# Fitting a minibinder to ribonuclease H

How does a small protein hold on to a surface where greasy and charged groups lie side by side? This site on a gammaproteobacterial ribonuclease H spans a helical patch and neighbouring strands, with aromatic and aliphatic side chains set among acids and lysines. Covering nonpolar surface generally pays, but stripping water from a charge is costly unless a partner replaces it.

The target sequence is MSYSIYVDGAAPNNQHGCTRGGIGLVVMDEDNEIVHEESFTINRKTDNAELELLALIETLEYAEDEDVIYSDSDYCVKGFNIWMDDWKDRGWRRTDKKPVKNRQLWQQVDELSSRKYVEVFKVKAHSGIEGNERADLLAVEAATE

The starting minibinder is SRLEGIRGPAALRIGRMARFMLEAGSTKDDVLDYLRAAQDYSAGWSEQDRRDIAELIRRVEAR

This is the structural model for those sequences.
């Protein structure tokens, strides 16, 4: 009925950007069995923040009502649950009136999430959570292969 | 939230996230960091929502 979907983005060995990134998506059923996996390679200049957000978008496209998305990205989790409401109220501008970083991607997140009830929760990276570790592996492999 | 507001009131969504984090074994410091980050963006919340989150913070602090 309800699926748990783990998502991760990776830009190996790069603080300021890279030319190849990866996205991993892992779907688990109510018995904690993996029922679907996907990975995507991003072949262009990008960075961790963008990749994590692209990963969230792919997952939102896959998800259905009452699915739960798990991410270890504070950026995505805080943006989805906290910042986006404020950004929308301000016309997608920061308090210094400059456009929100990654505004177009966040607008896409808003559009996708407005049509279905999906939750986005934080999980701790590298803590033995099977779906998260598998999504990380898929993302890293997509970024390096 | 209701039919038109799928994501729901901010305090309800934040409360669900905090409860999930506690159930999943997050430390109370991590949960408090999340709740306090939400308060920084609470100017547009109702007074009841602000009170509900402040109460939740006190309950987490007392654990």
């Amino acid at each position: 009925m309800s699926y748990s979907i783990y998502v991760d983005g990776a830009a190996p060995n790069n603080q300021h950007g890279c030319t190849r990134g990866g996205i991993g998506l892992v779907v688990m059923d109510e018995d904690n069995e993996i029922v679907h996996e996907e990975s995507f390679t991003i072949n262009r200049k990008t960075d961790n923040a963008e990749l994590e957000l692209l990963a969230l978008i792919e997952t939102l496209e896959y998800a259905e009502d009452e699915d739960v998305i798990y991410s270890d990205s504070d950026y995505c989790v805080k943006g989805f649950n906290i910042w986006m409401d404020d950004w929308k109220d301000r016309g997608w501008r920061r308090t210094d009136k400059k456009p929100v970083k990654n505004r177009q991607l966040w607008q896409q997140v808003d559009e996708l999430s407005s049509r279905k009830y999906v939750e986005v929760f934080k999980v701790k990276a590298h803590s033995g959570i099977e779906g998260n570790e598998r999504a990380d592996l898929l993302a890293v492999e997509a970024a390096t292969e | 939230s209701r039919l038109e507001g799928i994501r729901g009131p901010a305090a309800l969504r934040i409360g669900r996230m905090a409860r999930f984090m506690l159930e999943a074994g997050s430390t109370k410091d991590d949960v408090l960091d999340y709740l306090r980050a939400a308060q920084d963006y609470s100017a547009g919340w109702s007074e009841q929502d602000r009170r509900d989150i402040a109460e939740l913070i006190r309950r987490v602090e007392a654990r």

All structures and binding changes here are computed predictions, not measurements. Each trial mutates the template, the best binder so far. Residues numbered up to 63 in this text are the binder's, and higher numbers are the target's.

## R16L and D30N

In the binder's first helix, R16 forms a salt bridge with target E119, while D30 in its second helix has no steady partner. How does R16L with D30N rate as a change to binding?

Very harmful, the prediction says, and no reliable pose emerges. Leucine cannot pair with an acid, a plausible cause, though neither mutation is tested alone.

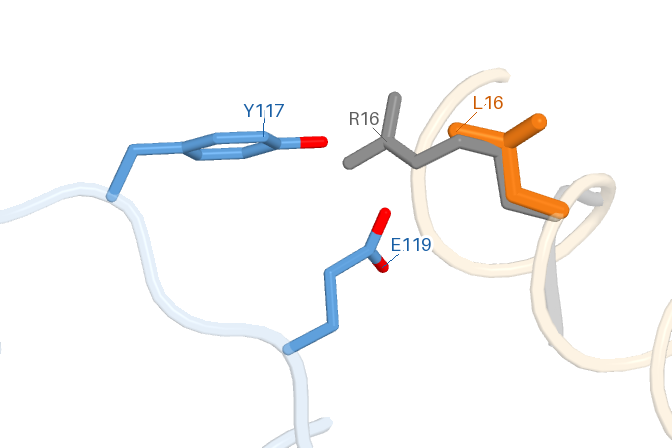
R16L is laid onto the template's pose near target Y117 and E119, with the old side chain gray, the new one orange and target residues blue. Dashes in these pictures mark polar contacts in a single prediction; the text goes by what most predictions agree on, which may be fewer bonds.

## F20R

Binder F20, in the first helix, rests against target strand residues Y70, F121 and V123. Does F20R enhance binding?

No, predicted binding is diminished, and the binder's placement becomes uncertain. A charged group probably suits this nonpolar patch poorly.

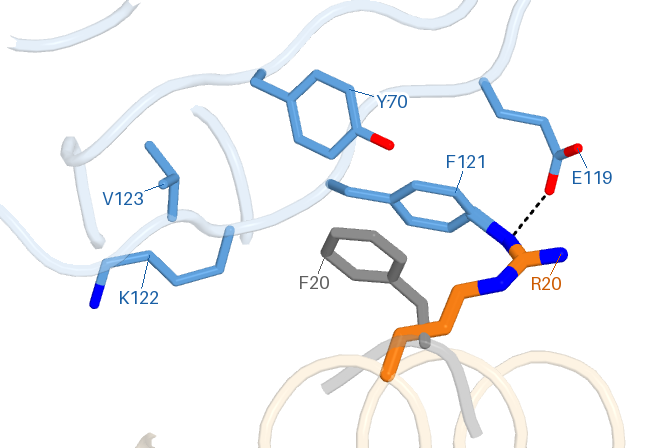
F20R is shown with target Y70, F121 and V123.

## I14S and R16Y

Binder I14, in the first helix, grazes target N81 and I82, and R16 pairs with E119. Would I14S with R16Y disrupt binding?

Yes, modelled binding is severely disrupted, with no dependable pose. Losing the charge pair, the nonpolar side chain or both could be responsible.

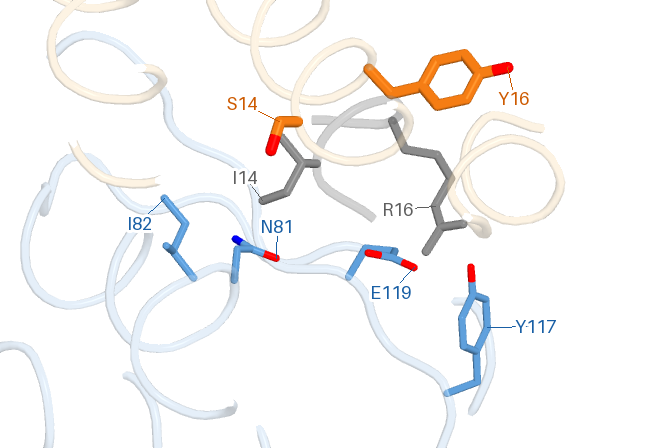
I14S and R16Y appear beside target N81, I82, Y117 and E119.

## R16Y and D33Y

Binder R16 bridges to target E119, whereas D33 in the second helix makes no lasting contact. Is it true that R16Y with D33Y would impair recognition?

True, recognition is predicted to suffer greatly, and the pose is unresolved. Every pair that removes R16 fares badly, which implicates its salt bridge without isolating it.

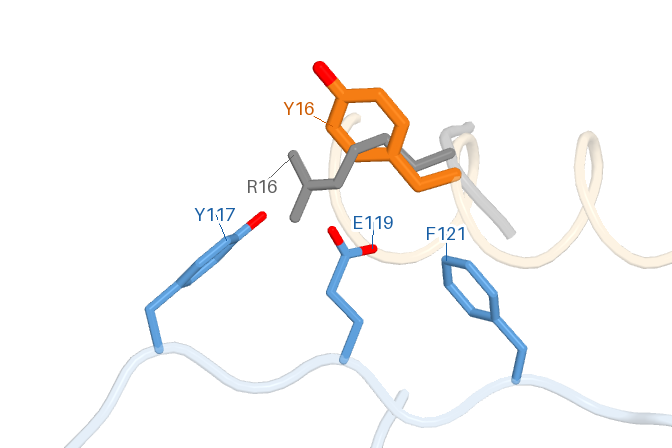
R16Y is shown near target Y117, E119 and F121.

## R7M

Binder loop residue R7 lies against target F80 and hydrogen-bonds to its backbone. How would you rate R7M?

Harmful to predicted binding, with no trustworthy placement. Methionine's side chain cannot donate that hydrogen bond, on which this template may depend.

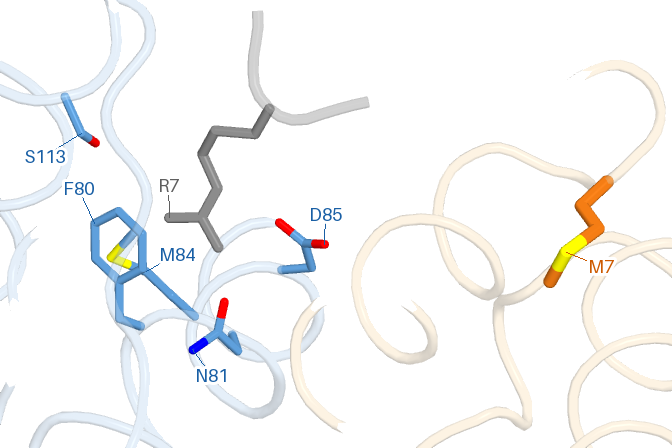
R7M is overlaid on the template's pose near target F80, N81 and M84.

## Y41K

Binder Y41, in the second helix, covers I82, W83 and D86 of the target's helical patch. Is binding enhanced by Y41K?

No, computed binding falls sharply, and no clear pose remains. Despite the nearby acid, lysine's charge may be unwelcome beside I82 and W83.

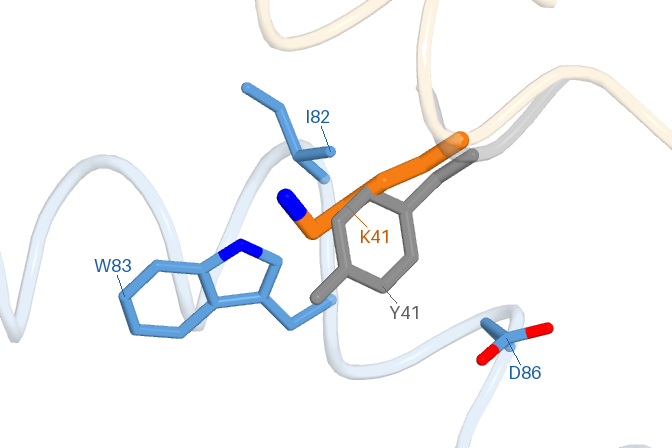
Y41K is laid onto the template's pose beside target I82, W83 and D86.

## R7G and Y41K

Binder R7 holds the backbone of target F80, and Y41 meets the helical patch. Would R7G with Y41K disrupt binding?

Yes, heavily, according to the prediction, which leaves the pose in doubt. Y41K alone already causes a large drop, so glycine's share is unknown.

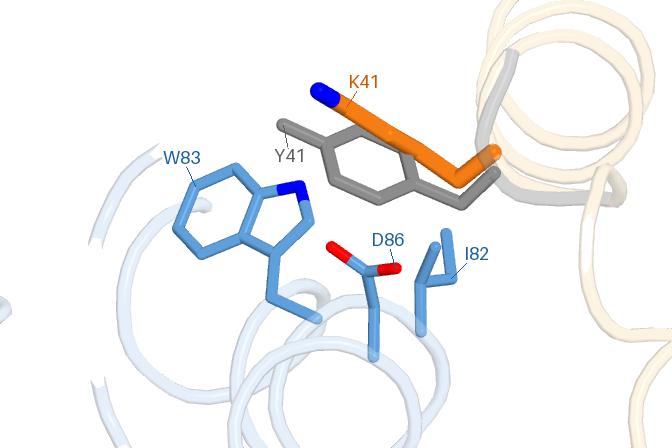
Y41K from this variant is overlaid on the template's pose at target I82, W83 and D86.

## F20Q and Y41R

Binder F20 touches target Y70, F121 and V123, and Y41 touches I82, W83 and D86. F20Q with Y41R would impair recognition: true or false?

True, modelled recognition is far poorer, and the binder finds no settled position. Putting strongly polar groups against both nonpolar patches is a likely cause.

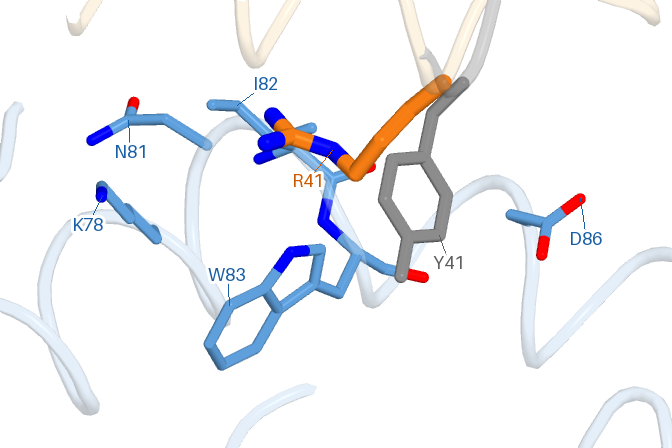
Y41R is set onto the template's pose near target I82, W83 and D86.

## D30R and A38S

Binder D30 has no steady contact, while A38, also in the second helix, sits against target I82. How does D30R with A38S rate?

Very harmful, by prediction. With no reliable pose, the cause stays open: it could be the reversed charge or a hydroxyl placed against isoleucine.

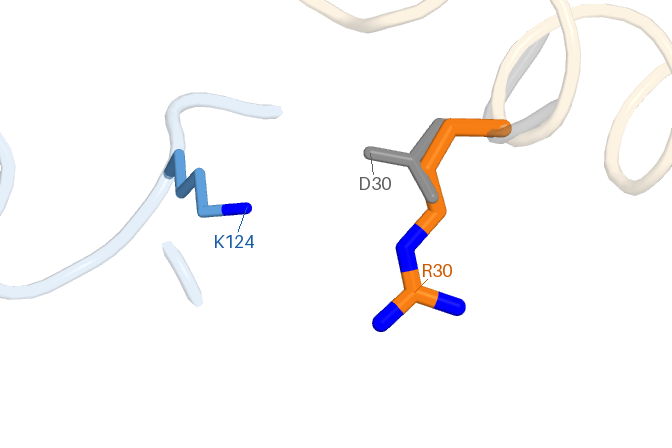
D30R is laid onto the template's pose near target K124.

## A10K and M17V

In the binder's first helix, A10 only brushes target D85, and M17 reaches V77, F121 and K122. Does A10K with M17V enhance binding?

Yes, predicted binding is greatly enhanced, and both mutations enter the template. K10 forms a salt bridge with D85, while V17 keeps the F121 contact. Binder M21, A37 and W45 now meet target K122, K78 and I82 respectively, as binder I6 leaves K116 and R7 leaves F80. The charge pair may anchor the helix and the shorter valine may let it settle, but their effects cannot be separated.

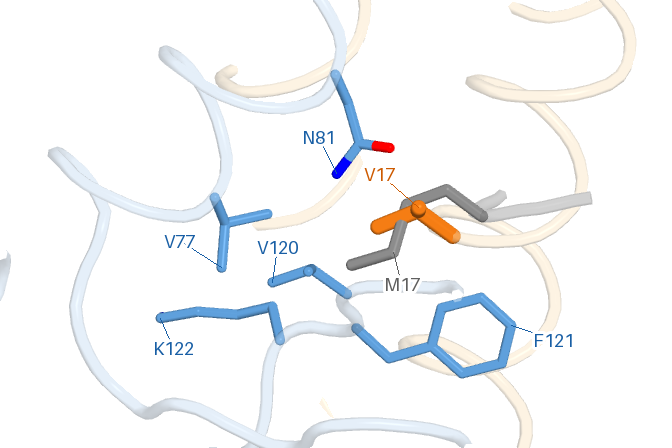
M17V is shown with target V77, F121 and K122.

## Y41A

Binder Y41 still lies across target I82, W83 and D86. Would Y41A disrupt binding?

No, it enhances computed binding and is carried forward. Alanine hardly reaches those residues, so contacts do not explain the gain. Perhaps tyrosine fits imperfectly, and alanine relieves that without adding a charge.

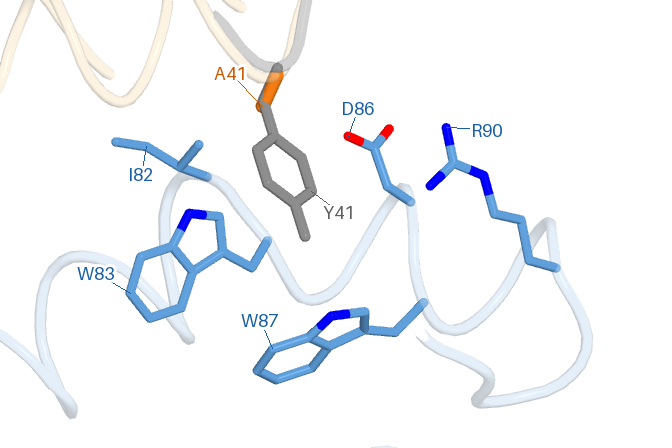
Y41A appears beside target I82, W83 and D86.

## K10Y and F20R

Binder K10 pairs with target D85, and F20 now touches Y70, F121, K122 and V123. Is it true that K10Y with F20R would impair recognition?

True, the predicted loss is large. Y10 leans on D85 without a salt bridge, R20 hydrogen-bonds to Y70 and touches F121, and binder I14 picks up N81. These contacts apparently cannot replace the lost charge pair and packing.

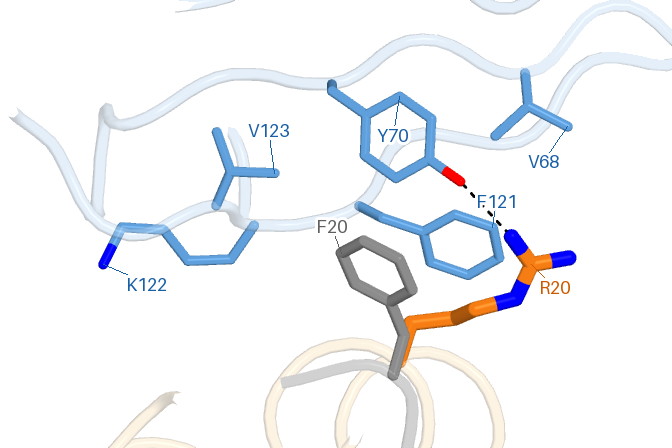
F20R is drawn with target Y70, F121, K122 and V123.

## F20R on the current template

With K10 left in place, binder F20 again starts against target Y70, F121, K122 and V123. How does F20R rate alone?

Very harmful to modelled binding, even without K10Y. Arginine again bonds to Y70 and touches F121, which probably fails to repay the cost of partly burying its charge.

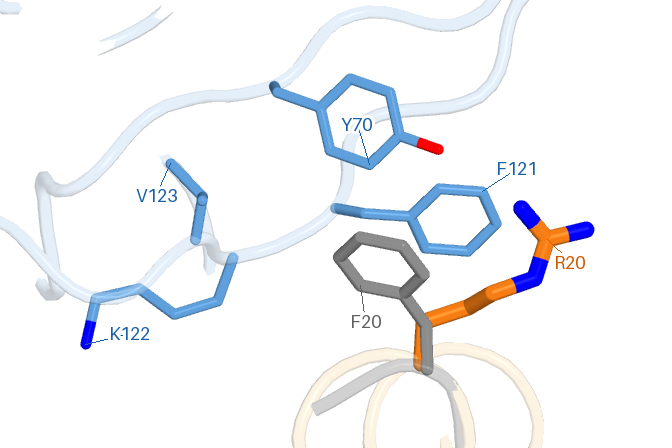
The single mutation F20R is shown among target Y70, F121, K122 and V123.

## F20G

F20G removes the binder side chain that spans target Y70, F121, K122 and V123. Is binding enhanced?

No, it is predicted to be much diminished. Glycine scarcely reaches F121. Binder V17 and Y34 gain contact with N81, but R13 loses its hydrogen bond to the N81 backbone, I14 leaves I82 and Y34 leaves K78. Some nonpolar bulk here seems to support the wider interface.

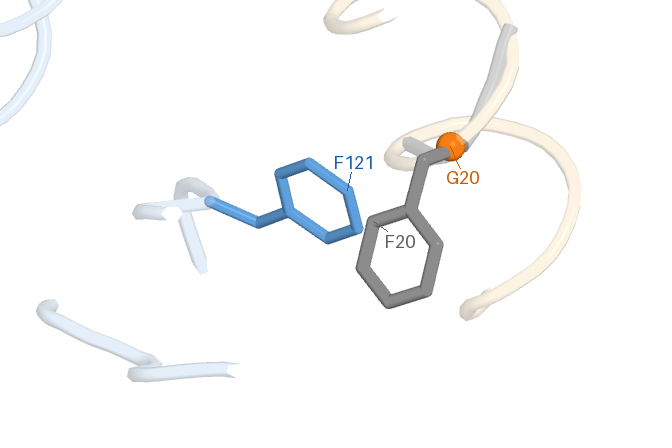
F20G is shown by target F121, with the old binder laid onto the new pose.

## M21L

Binder M21, in the first helix, lies along target K122. Would M21L disrupt binding?

Yes, expected binding weakens. Leucine still touches K122 and binder R13 gains packing on N81, but F20 loses K122. Flexible, unbranched methionine may accommodate that lysine better.

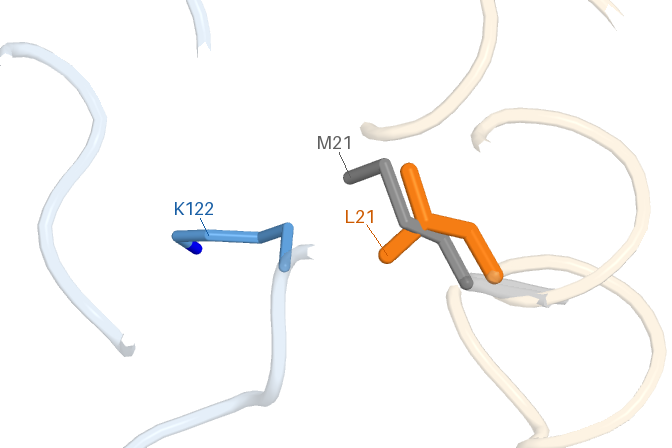
M21L is shown beside target K122.

## V17F, F20D and M21F

Binder V17 touches target F121, F20 covers the surrounding strand patch, and M21 meets K122. Together, V17F, F20D and M21F would impair recognition: true or false?

True, computed recognition drops steeply, and the pose shifts. F17 reaches V77, N81 and F121, and F21 keeps K122, but D20 lies near the like-charged E119, which loses its bridge to binder R16. Binder K10 trades D85 for D89. Repulsion and added bulk may both contribute.

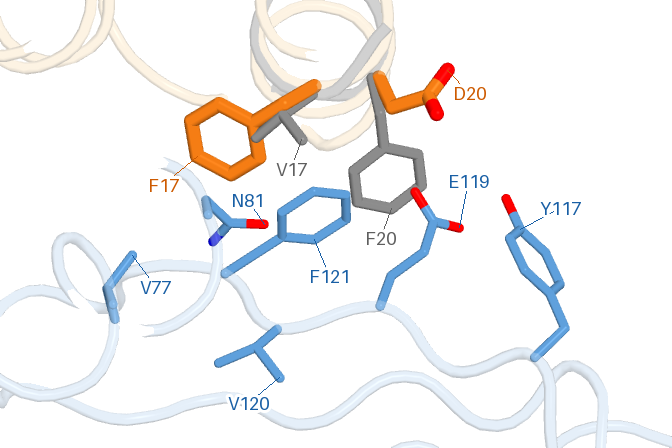
F20D and V17F appear near target V77, N81, E119 and F121, with the old binder laid onto the new pose.

## R2L, F20V and A41W

Binder loop residue R2 has no steady partner, F20 covers the strand patch, and A41 skims target I82, W83 and D86. How do R2L, F20V and A41W rate together?

Beneficial, the prediction says, and all three join the template. W41 spreads over I82, W83, D86 and W87, hydrogen-bonding to D86 and the I82 backbone. V20 keeps only F121, and L2 stays free. Binder K10 gains a bridge to D86, R13 packs against N81 and R16 against E119, while D33 loses its bridge to K78. Tryptophan's broad ring plausibly helps, but no mutation can take sole credit.

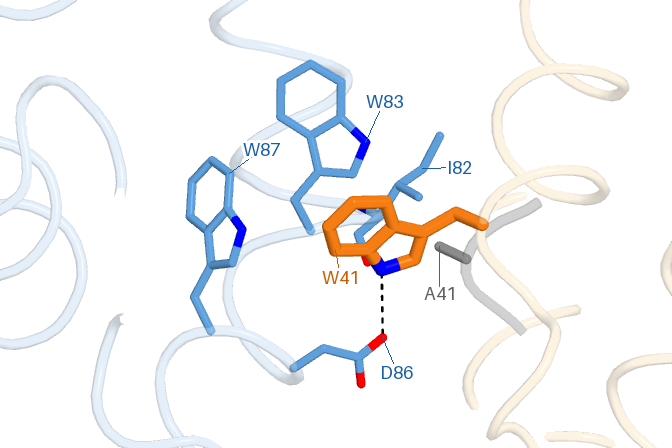
A41W is shown with target I82, W83, D86 and W87.

## V20L

Binder V20 rests on target F121. Does the slightly larger side chain of V20L enhance binding?

No, predicted binding is strongly diminished. Leucine reaches Y70 as well as F121, but binder R16 loses packing on E119 and V17 on N81. Since the larger phenylalanine serves in earlier templates, shape and context probably matter more than size alone.

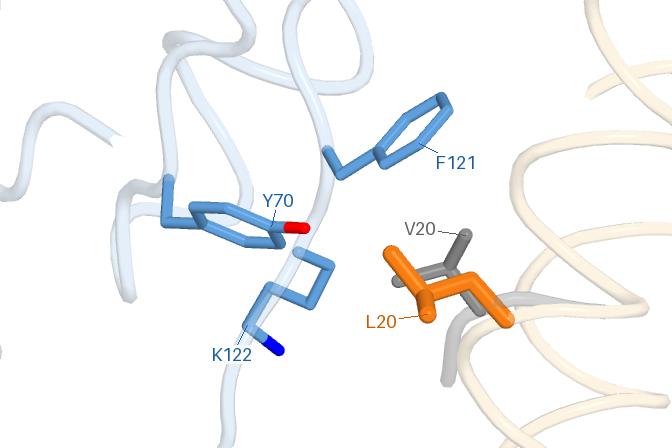
V20L appears beside target Y70, F121 and K122.

## R13E and A38Q

Binder R13, in the first helix, bridges to target D85 and hydrogen-bonds to the N81 backbone, while A38 sits against I82. Would R13E with A38Q disrupt binding?

Yes, modelled binding is badly disrupted, and no credible pose remains. Glutamate may repel D85 and glutamine may crowd I82, though neither effect is isolated.

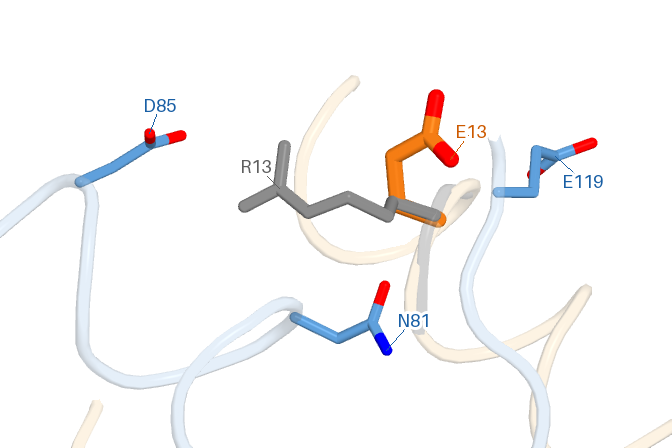
R13E is laid onto the template's pose near target N81, D85 and E119.

## What the target wants from a binder

The best design carries R2L, A10K, M17V, F20V and Y41W, the last by way of alanine, and is predicted to bind far better than the start, in a well-defined pose.

Its sequence is SLLEGIRGPKALRIGRVARVMLEAGSTKDDVLDYLRAAQDWSAGWSEQDRRDIAELIRRVEAR

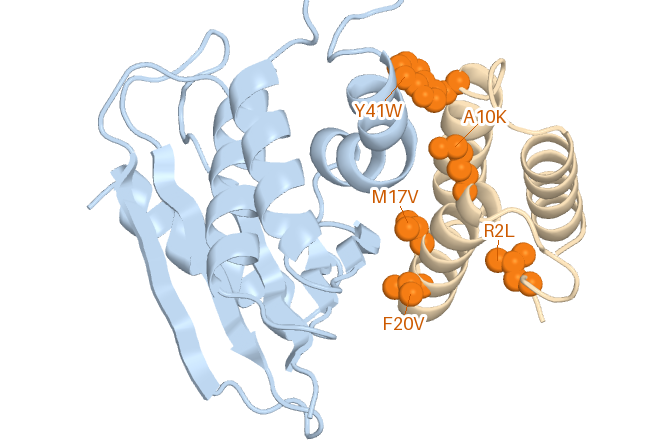
The whole final complex shows the target in pale blue and the binder in pale orange, with side chains that differ from the start as orange spheres.

The predictions favor positive side chains along the binder's first helix, with K10, R13 and R16 facing target D86, D85 and E119. Beside them, compact V17 and V20 cover target F121, and flexible M21 follows K122. Binder I14, Y34, A38, W41 and W45 gather around target I82, with both tryptophans also hydrogen-bonding to D86. Binder A37 meets target K78, and D30 pairs with K124.

The predictions disfavor lysine at binder position 41, arginine or glycine at 20, and leucine in place of V20 or M21. Less certainly, because those mutations come in combinations, they argue against removing R13 or R16 or putting a larger, polar residue at 38. Overall, they favor pairing the target's acids with basic side chains and covering its nonpolar patches with uncharged ones chosen for fit, since more contact does not always mean better predicted binding.